Mutating a minibinder against an archaeal DUF2795 domain-containing protein

The binder covered a patch of this archaeal DUF2795 domain-containing protein made of helices, a short glycine-rich loop and the strand that follows it. Proline, leucine, alanine, tyrosine and phenylalanine gave the patch a nonpolar part, while several glutamates and the loop backbone offered polar partners.

The target sequence was: MTDDEAAPEAVYGVTFGPLKPALREHAYPVTKEELIEQYGGFELDHADGTDRLEAVLRRTDVATFREPQQVRDAILAVVGVDGTGNPVDPETVGRETGDWSRRSP

The starting minibinder, 84 residues long, was: SPPRYLVELRPDGTVTLTLPDGTEVRREGEPIERASRVTLRIPKAMLGLPEEQLRRYLAGNLSLRLDPRAAAAATDAIVDAIRQ

The predicted pose of the binder on its target:
């Protein structure tokens, strides 16, 4: 569990948990298929329930991710909701959720 | 690179877990009908999940490539190796 969360920290209703550091530490560029192979079984809790990452990623039209925030934004575009319960806008997500740039250990 | 646990499943059912320090742990399992070698790179942060969630994560990933029985057996072997 990361130390940067407050109340069961949900970003647009989605709890990333250990997926966040996993994606930040992964090598890029990376295909959707590779992320599914390595992390597809991870369960994402979101406002409407729980979905496996594999199911969420298959609903995106992005084939290759160049940086971890692109993966985050794609996930939020599929299962994220704003404070009024509406789907999030991917461009707004990038501005409001901050930078997930990769970092060295 | 960040330290990770490397899990390799061979068609003969052998599970090899390589710890971040390079130590290898080997477990016998059931032969895998898909005949594919499956490799998982488990981030340290995922090992912090409660065991039930860790098992679901592992079984979920393995079931993408393996039948459910093989995935369950491999999950048990991986968790056993991690807990040692």

All structures and binding outcomes here were predicted by computation, and none was measured. Mutations always refer to the binder, and each trial was made on the baseline, the best design up to that point.

At the start, Ala45 and Met46 in the binder's first helix lay against the nonpolar area around target Pro18. Its second helix, carrying Arg56, Tyr57, Asn61, Leu64 and Arg65, faced the target from Ile36 to Glu43 and reached Glu54.

The first trial, Pro2Gln + Arg56Lys, weakened predicted binding. Pro2, in the binder's opening loop, had rested on target Glu25, which glutamine only grazed. Lysine kept the salt bridge to target Glu43 but lost arginine's packing against it, so charge alone may not have been enough. Either loss could have mattered, and both mutations were dropped.

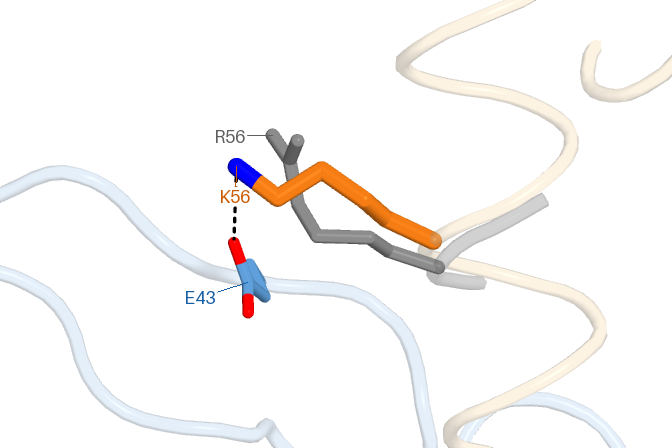
Arg56Lys beside target Glu43, with the old side chain in gray, the new one in orange and the target in blue. Throughout, dashed lines are the polar contacts of just the one model drawn; some don't hold up in repeat predictions, and the text doesn't count them.

With Leu40Val + Arg41His, the binder was predicted to bind about equally well. In its fourth strand, the shorter valine lost touch with target Gln38, while histidine lay against Gln38 in place of a backbone hydrogen bond. Binder Tyr57 also picked up target Gly41. These shifts may have been minor or offsetting, and the baseline stayed.

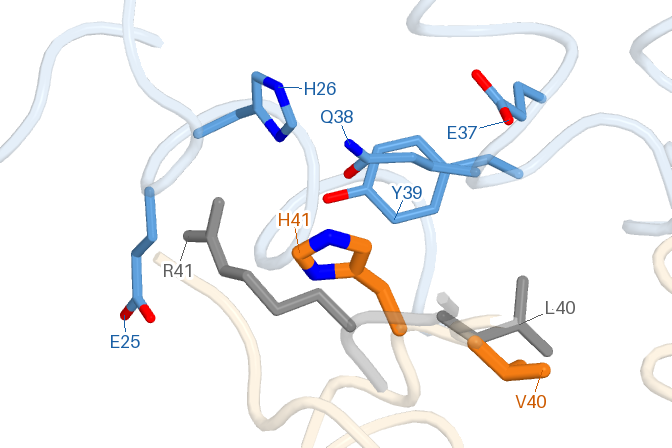
Leu40Val + Arg41His near target Glu37, Gln38 and Tyr39.

As a result of Arg56Tyr + Arg65His, much predicted affinity was lost. The two arginines had formed salt bridges with target Glu43 and Glu37, respectively. The variant could not be placed reliably, plausibly because two positive charges had been removed opposite an acidic surface, and it was discarded.

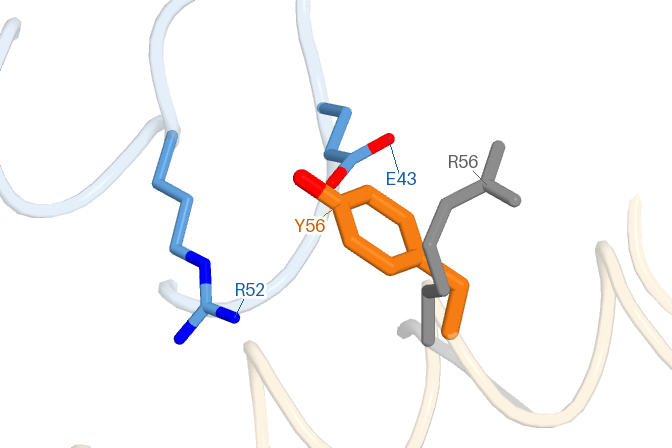
Arg56Tyr, laid onto the earlier design's pose, with target Glu43 and Arg52.

The binder was next changed by Arg41Gln + Tyr57Asn, and severe impairment of modelled binding followed. Tyr57 had hydrogen-bonded to the backbone of target Gln38 and leaned on Tyr39 and Phe42, a reach that asparagine probably could not match. No dependable complex emerged, so the share due to position 41, whose backbone had also bonded to Gln38, remained unknown.

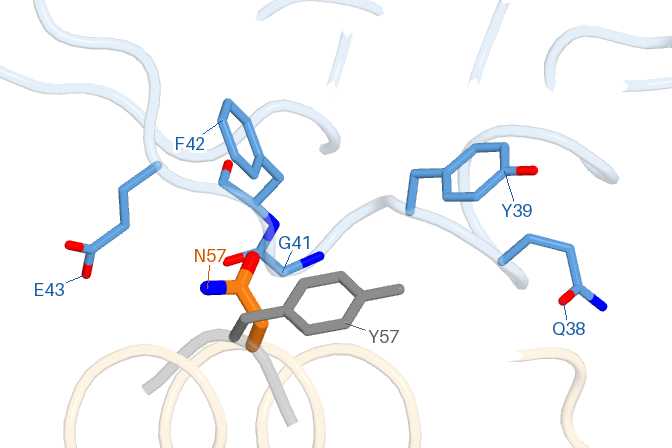
Tyr57Asn with target Gln38, Tyr39 and Phe42.

For Pro43Trp + Arg56Gln, the prediction was a steep decline from the baseline. Binder Pro43 had sat in a loop against target Ala22 and Tyr39, where tryptophan may have been too bulky, and neutral glutamine could not form the salt bridge to target Glu43. The variant's position was too uncertain to check either idea.

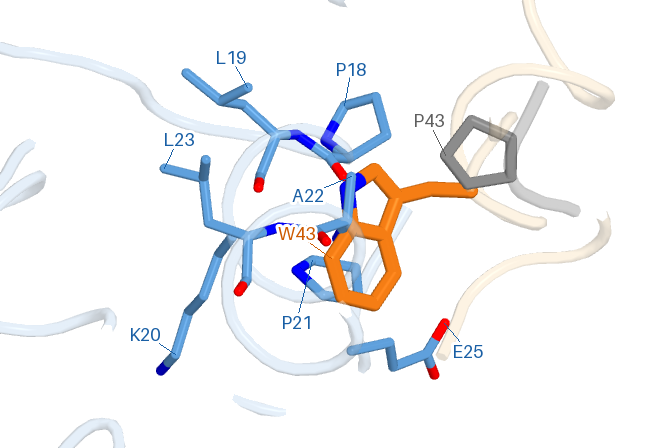
Pro43Trp, superimposed on the earlier design's pose, with target Pro18, Pro21 and Ala22.

Tyr57Met + Asn61Tyr greatly weakened predicted binding. Asn61 had hydrogen-bonded to the target backbone at Gln38, Gly40 and Gly41, a job that suits a compact polar side chain. Tyrosine probably crowded that loop, while methionine lacked both the ring and the hydroxyl of Tyr57. No trustworthy arrangement was found, and the starting design remained the baseline.

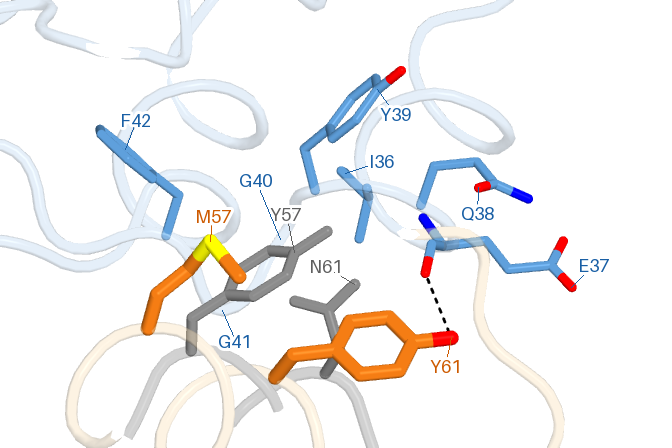
Tyr57Met + Asn61Tyr along target Ile36 to Phe42.

When Arg56Asn + Gly60Ser was made, the binder was expected to bind worse. In the second helix, Ser60 settled against target Gly41, which glycine had only brushed. However, Asn56 held no lasting contact and binder Leu64 came off target Ile36. The new contact apparently did not repay these losses, which included the bridge to target Glu43.

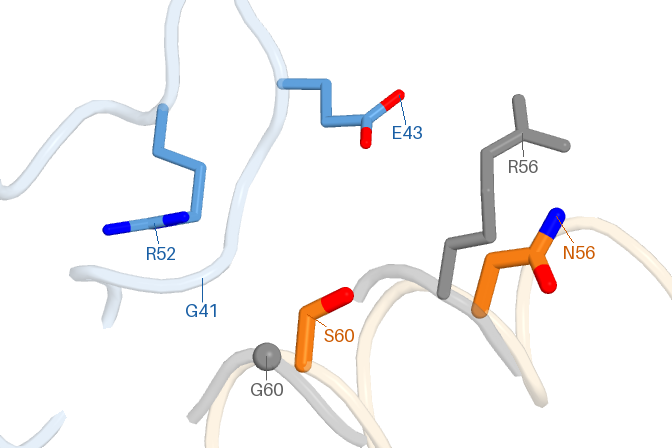
Arg56Asn + Gly60Ser with target Gly41, Glu43 and Arg52.

Through Ala45Ile + Met46Phe, predicted affinity was gained. Ile45 kept alanine's partners, target Pro18 and Pro21. Phe46 retained target Pro18, Leu19 and Phe42 and extended to Ala22 and Tyr39, suggesting that a broad ring filled this nonpolar area better than methionine's thin chain. Binder Arg41 also gained a salt bridge to target Glu34, and binder Tyr57 reached target Gly41. Neither mutation was tested alone, and both entered the new baseline.

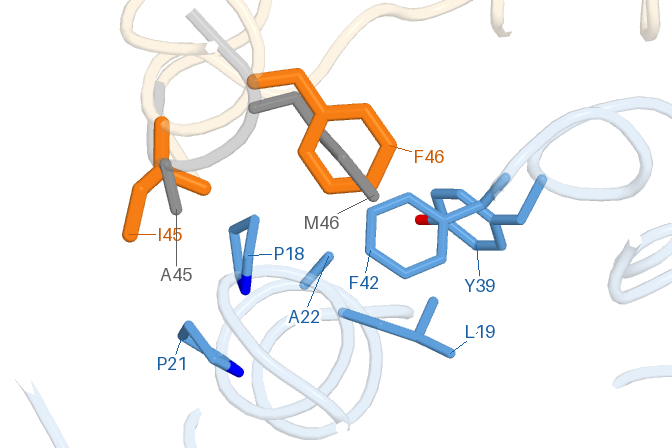
Ala45Ile + Met46Phe with target Pro18, Leu19, Pro21, Ala22, Tyr39 and Phe42.

That baseline was changed by Phe46Leu + Arg65Ser, which badly impaired computed binding. Leucine no longer reached target Leu19 or Ala22, and serine gave up what had become a faint contact with target Glu37. Binder Leu40 and Arg41 lost their hold on target Gln38, while binder Arg4 moved a hydrogen bond from target Ala22 to His26. This fitted a need for the larger ring at 46, without isolating it.

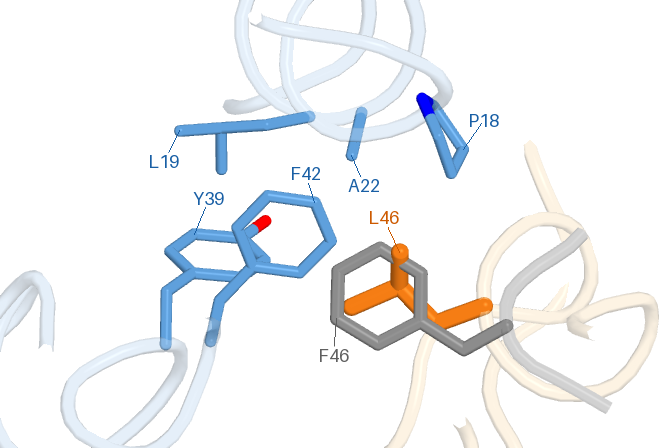
Phe46Leu with target Pro18, Leu19, Ala22, Tyr39 and Phe42.

For Arg4Leu + Leu49Ile, predicted affinity showed no real departure from the baseline. Arg4, in the binder's first strand, had hydrogen-bonded to target Tyr39 and the Ala22 backbone, whereas leucine merely skimmed Gln38. In the loop after the first helix, Ile49 preserved the contact with target Pro18. The Arg4 bonds therefore looked dispensable, though the pair was not kept.

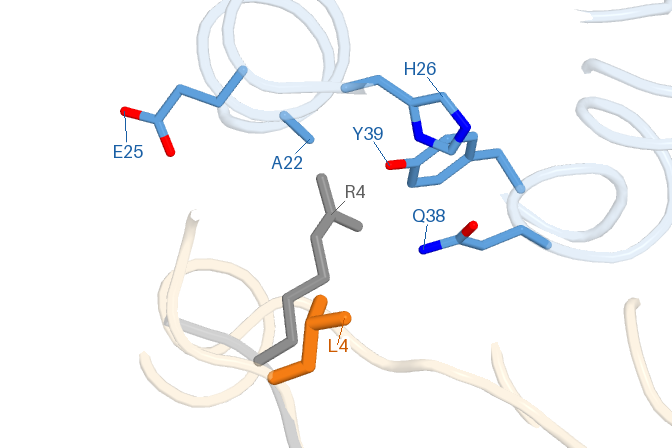
Arg4Leu near target Ala22, Gln38 and Tyr39.

Ser1Val + Tyr57His sharply weakened modelled binding and left no well-defined complex. The binder's terminal Ser1 had hardly met target Pro105, whereas Tyr57 had engaged target Gln38, Tyr39, Gly41 and Phe42. I suspected the smaller histidine ring, which probably could not reproduce tyrosine's packing and hydrogen bond together.

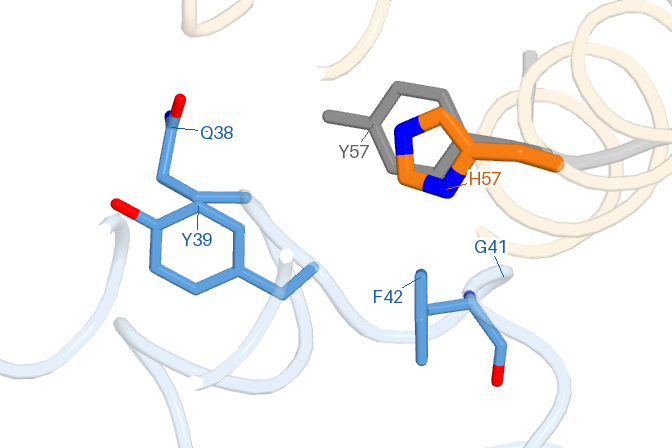
Tyr57His with target Gln38, Tyr39, Gly41 and Phe42.

With Leu40Tyr + Arg56Tyr, the binder was predicted to bind far worse. Leu40 had touched target Gln38, and Arg56 had paired with target Glu43. The new contacts could not be read reliably, but as in the earlier Arg56Tyr trial, an uncharged ring seemed a poor partner for glutamate.

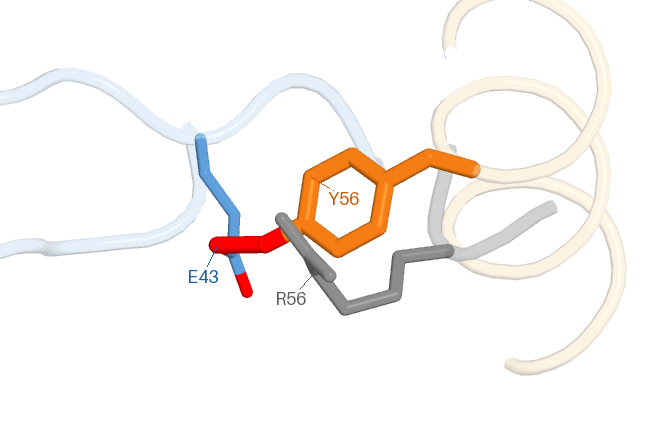
Arg56Tyr beside target Glu43.

Pro2Arg + Asn61Tyr resulted in a large loss of predicted affinity. The pair removed the proline lying on target Glu25 and the asparagine that, in this baseline, bonded to the backbone of target Glu37, Gln38 and Gly41. The binder found no settled placement, again consistent with too little room for tyrosine at 61.

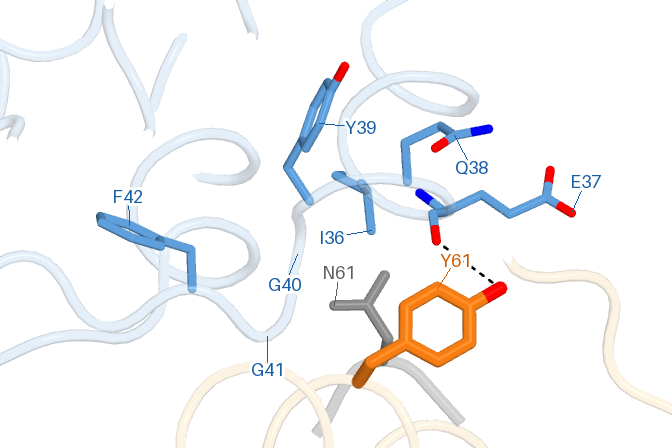
Asn61Tyr with target Glu37, Gln38, Gly40 and Gly41.

The binder then received Leu19Ala + Pro43Ser, and modelled binding was enhanced. Binder position 19, in the second strand, had no stable target contact before or after, and Ser43 touched target Ala22 and Tyr39 more lightly than proline had. Binder Arg4 and Leu40 lost contacts, while Leu64 gained target Gly40 and Arg65 bonded to the target Glu37 backbone. The local contacts did not explain the gain, though the second helix may have seated better. Both mutations were carried forward.

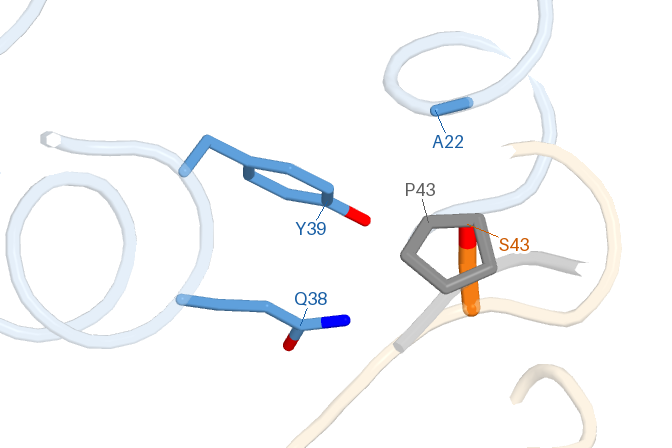
Pro43Ser with target Ala22, Gln38 and Tyr39.

For Pro3Leu + Asn61Thr, the prediction was an improvement over the baseline. Leu3, in the first strand, gave up a glancing contact with target Pro105. Thr61 kept the hydrogen bond to the target backbone at Gly41 but not Gln38. Binder Arg65 traded its bond to the target Glu37 backbone for packing against that residue, and binder Leu49 left target Pro18. The contacts offered no clear reason for the gain, but a small polar residue evidently fitted at 61. This became the baseline.

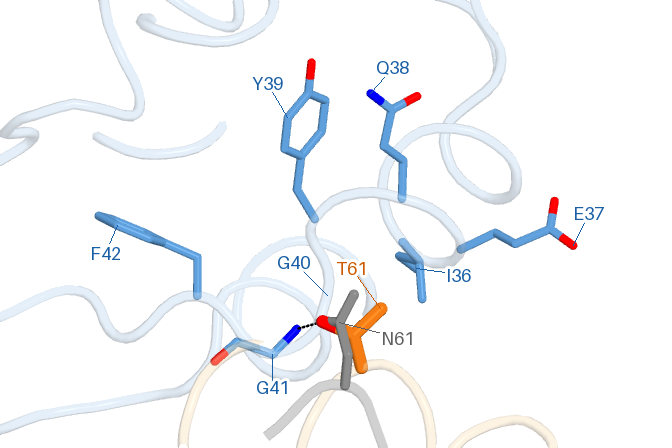
Asn61Thr with target Gln38, Gly40 and Gly41.

Arg41Gly + Arg65Phe greatly weakened computed binding. Arg65 had lain along target Glu37 and formed a salt bridge with it, whereas phenylalanine scarcely reached it. Gly41 made a backbone hydrogen bond to target Gln38, but the binder shifted on the target. Lost charge, a more flexible strand or both could have been responsible.

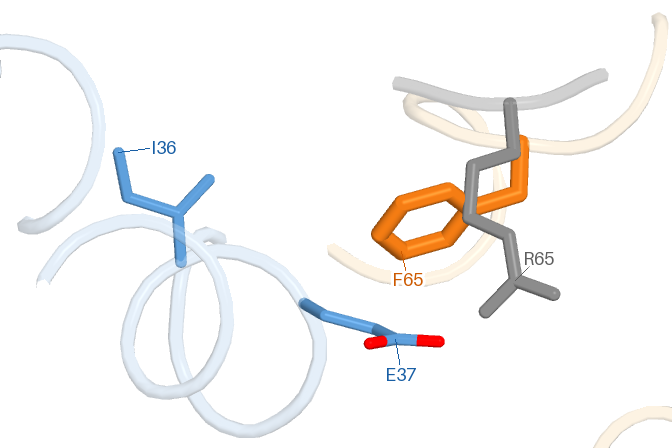
Arg65Phe beside target Ile36 and Glu37.

When Arg41Gln + Leu64Met was made, the binder was expected to bind far worse. Yet Gln41 gained a backbone hydrogen bond to target Gln38, and Met64 added target Ile36 and Gly40 to leucine's contact with Glu54. The contacts did not account for this result, a reminder that touching more of the target need not help.

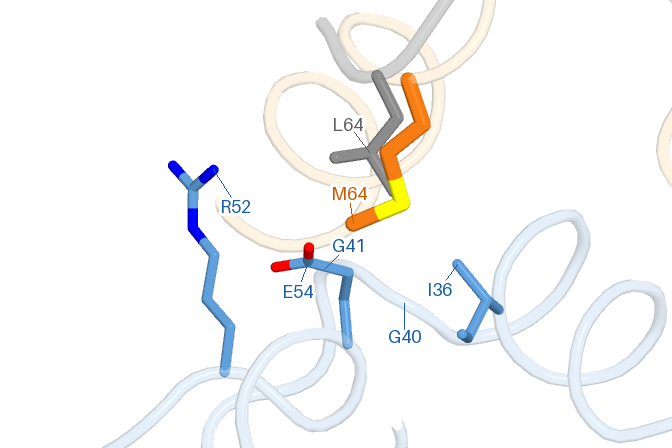
Leu64Met with target Ile36, Gly40 and Glu54.

As a result of Ser43Ile + Arg56Leu, predicted affinity fell steeply. Ile43 pressed against target Ala22 while binder Phe46 lost that contact, as though the two competed for space. Leu56 only brushed target Gly41 and Glu43, with no salt bridge. A restored backbone bond from binder Arg41 to target Gln38 apparently could not compensate.

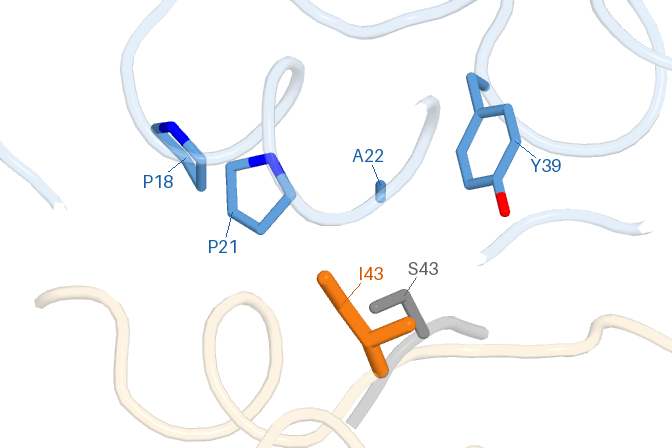
Ser43Ile with target Pro18, Pro21, Ala22 and Tyr39.

The best design overall thus carried Pro3Leu + Leu19Ala + Pro43Ser + Ala45Ile + Met46Phe + Asn61Thr. It was predicted to bind far better than the start, with a confidently modelled interface.

Its sequence was: SPLRYLVELRPDGTVTLTAPDGTEVRREGEPIERASRVTLRISKIFLGLPEEQLRRYLAGTLSLRLDPRAAAAATDAIVDAIRQ

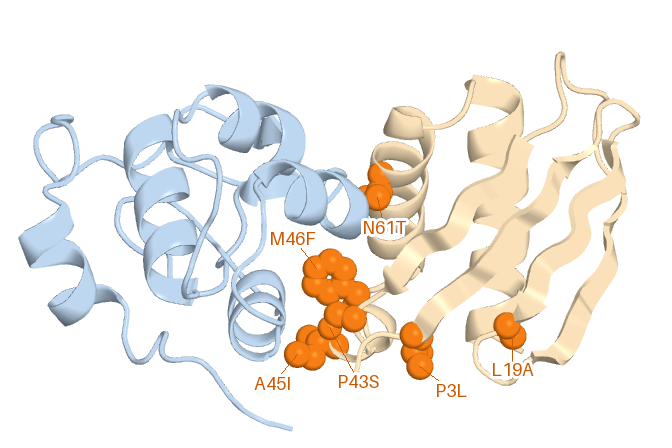
The whole final complex, with the target in pale blue, the binder in pale orange and the side chains that differ from the start as orange spheres.

The predictions favored an interface carried by the binder's two helices. On the first, they favored nonpolar bulk, with Ile45 over target Pro18 and Pro21, and an aromatic Phe46 spanning target Pro18, Leu19, Ala22, Tyr39 and Phe42. On the second, they favored Tyr57 for both ring packing and a bond to the target Gln38 backbone, a small polar residue such as Thr61 at target Gly41, and Leu64 against target Glu54. Arg56 and Arg65 flanked these, pairing with target Glu43 and Glu37.

Because mutations came in pairs, each single-position preference remained an inference. Still, every trial that replaced binder Arg56, Tyr57 or Arg65 lowered predicted binding, even with lysine at 56. The predictions also argued against tyrosine at 61, large nonpolar residues at 43 and, more tentatively, leucine at 46, methionine at 64 and glutamine or glycine at 41.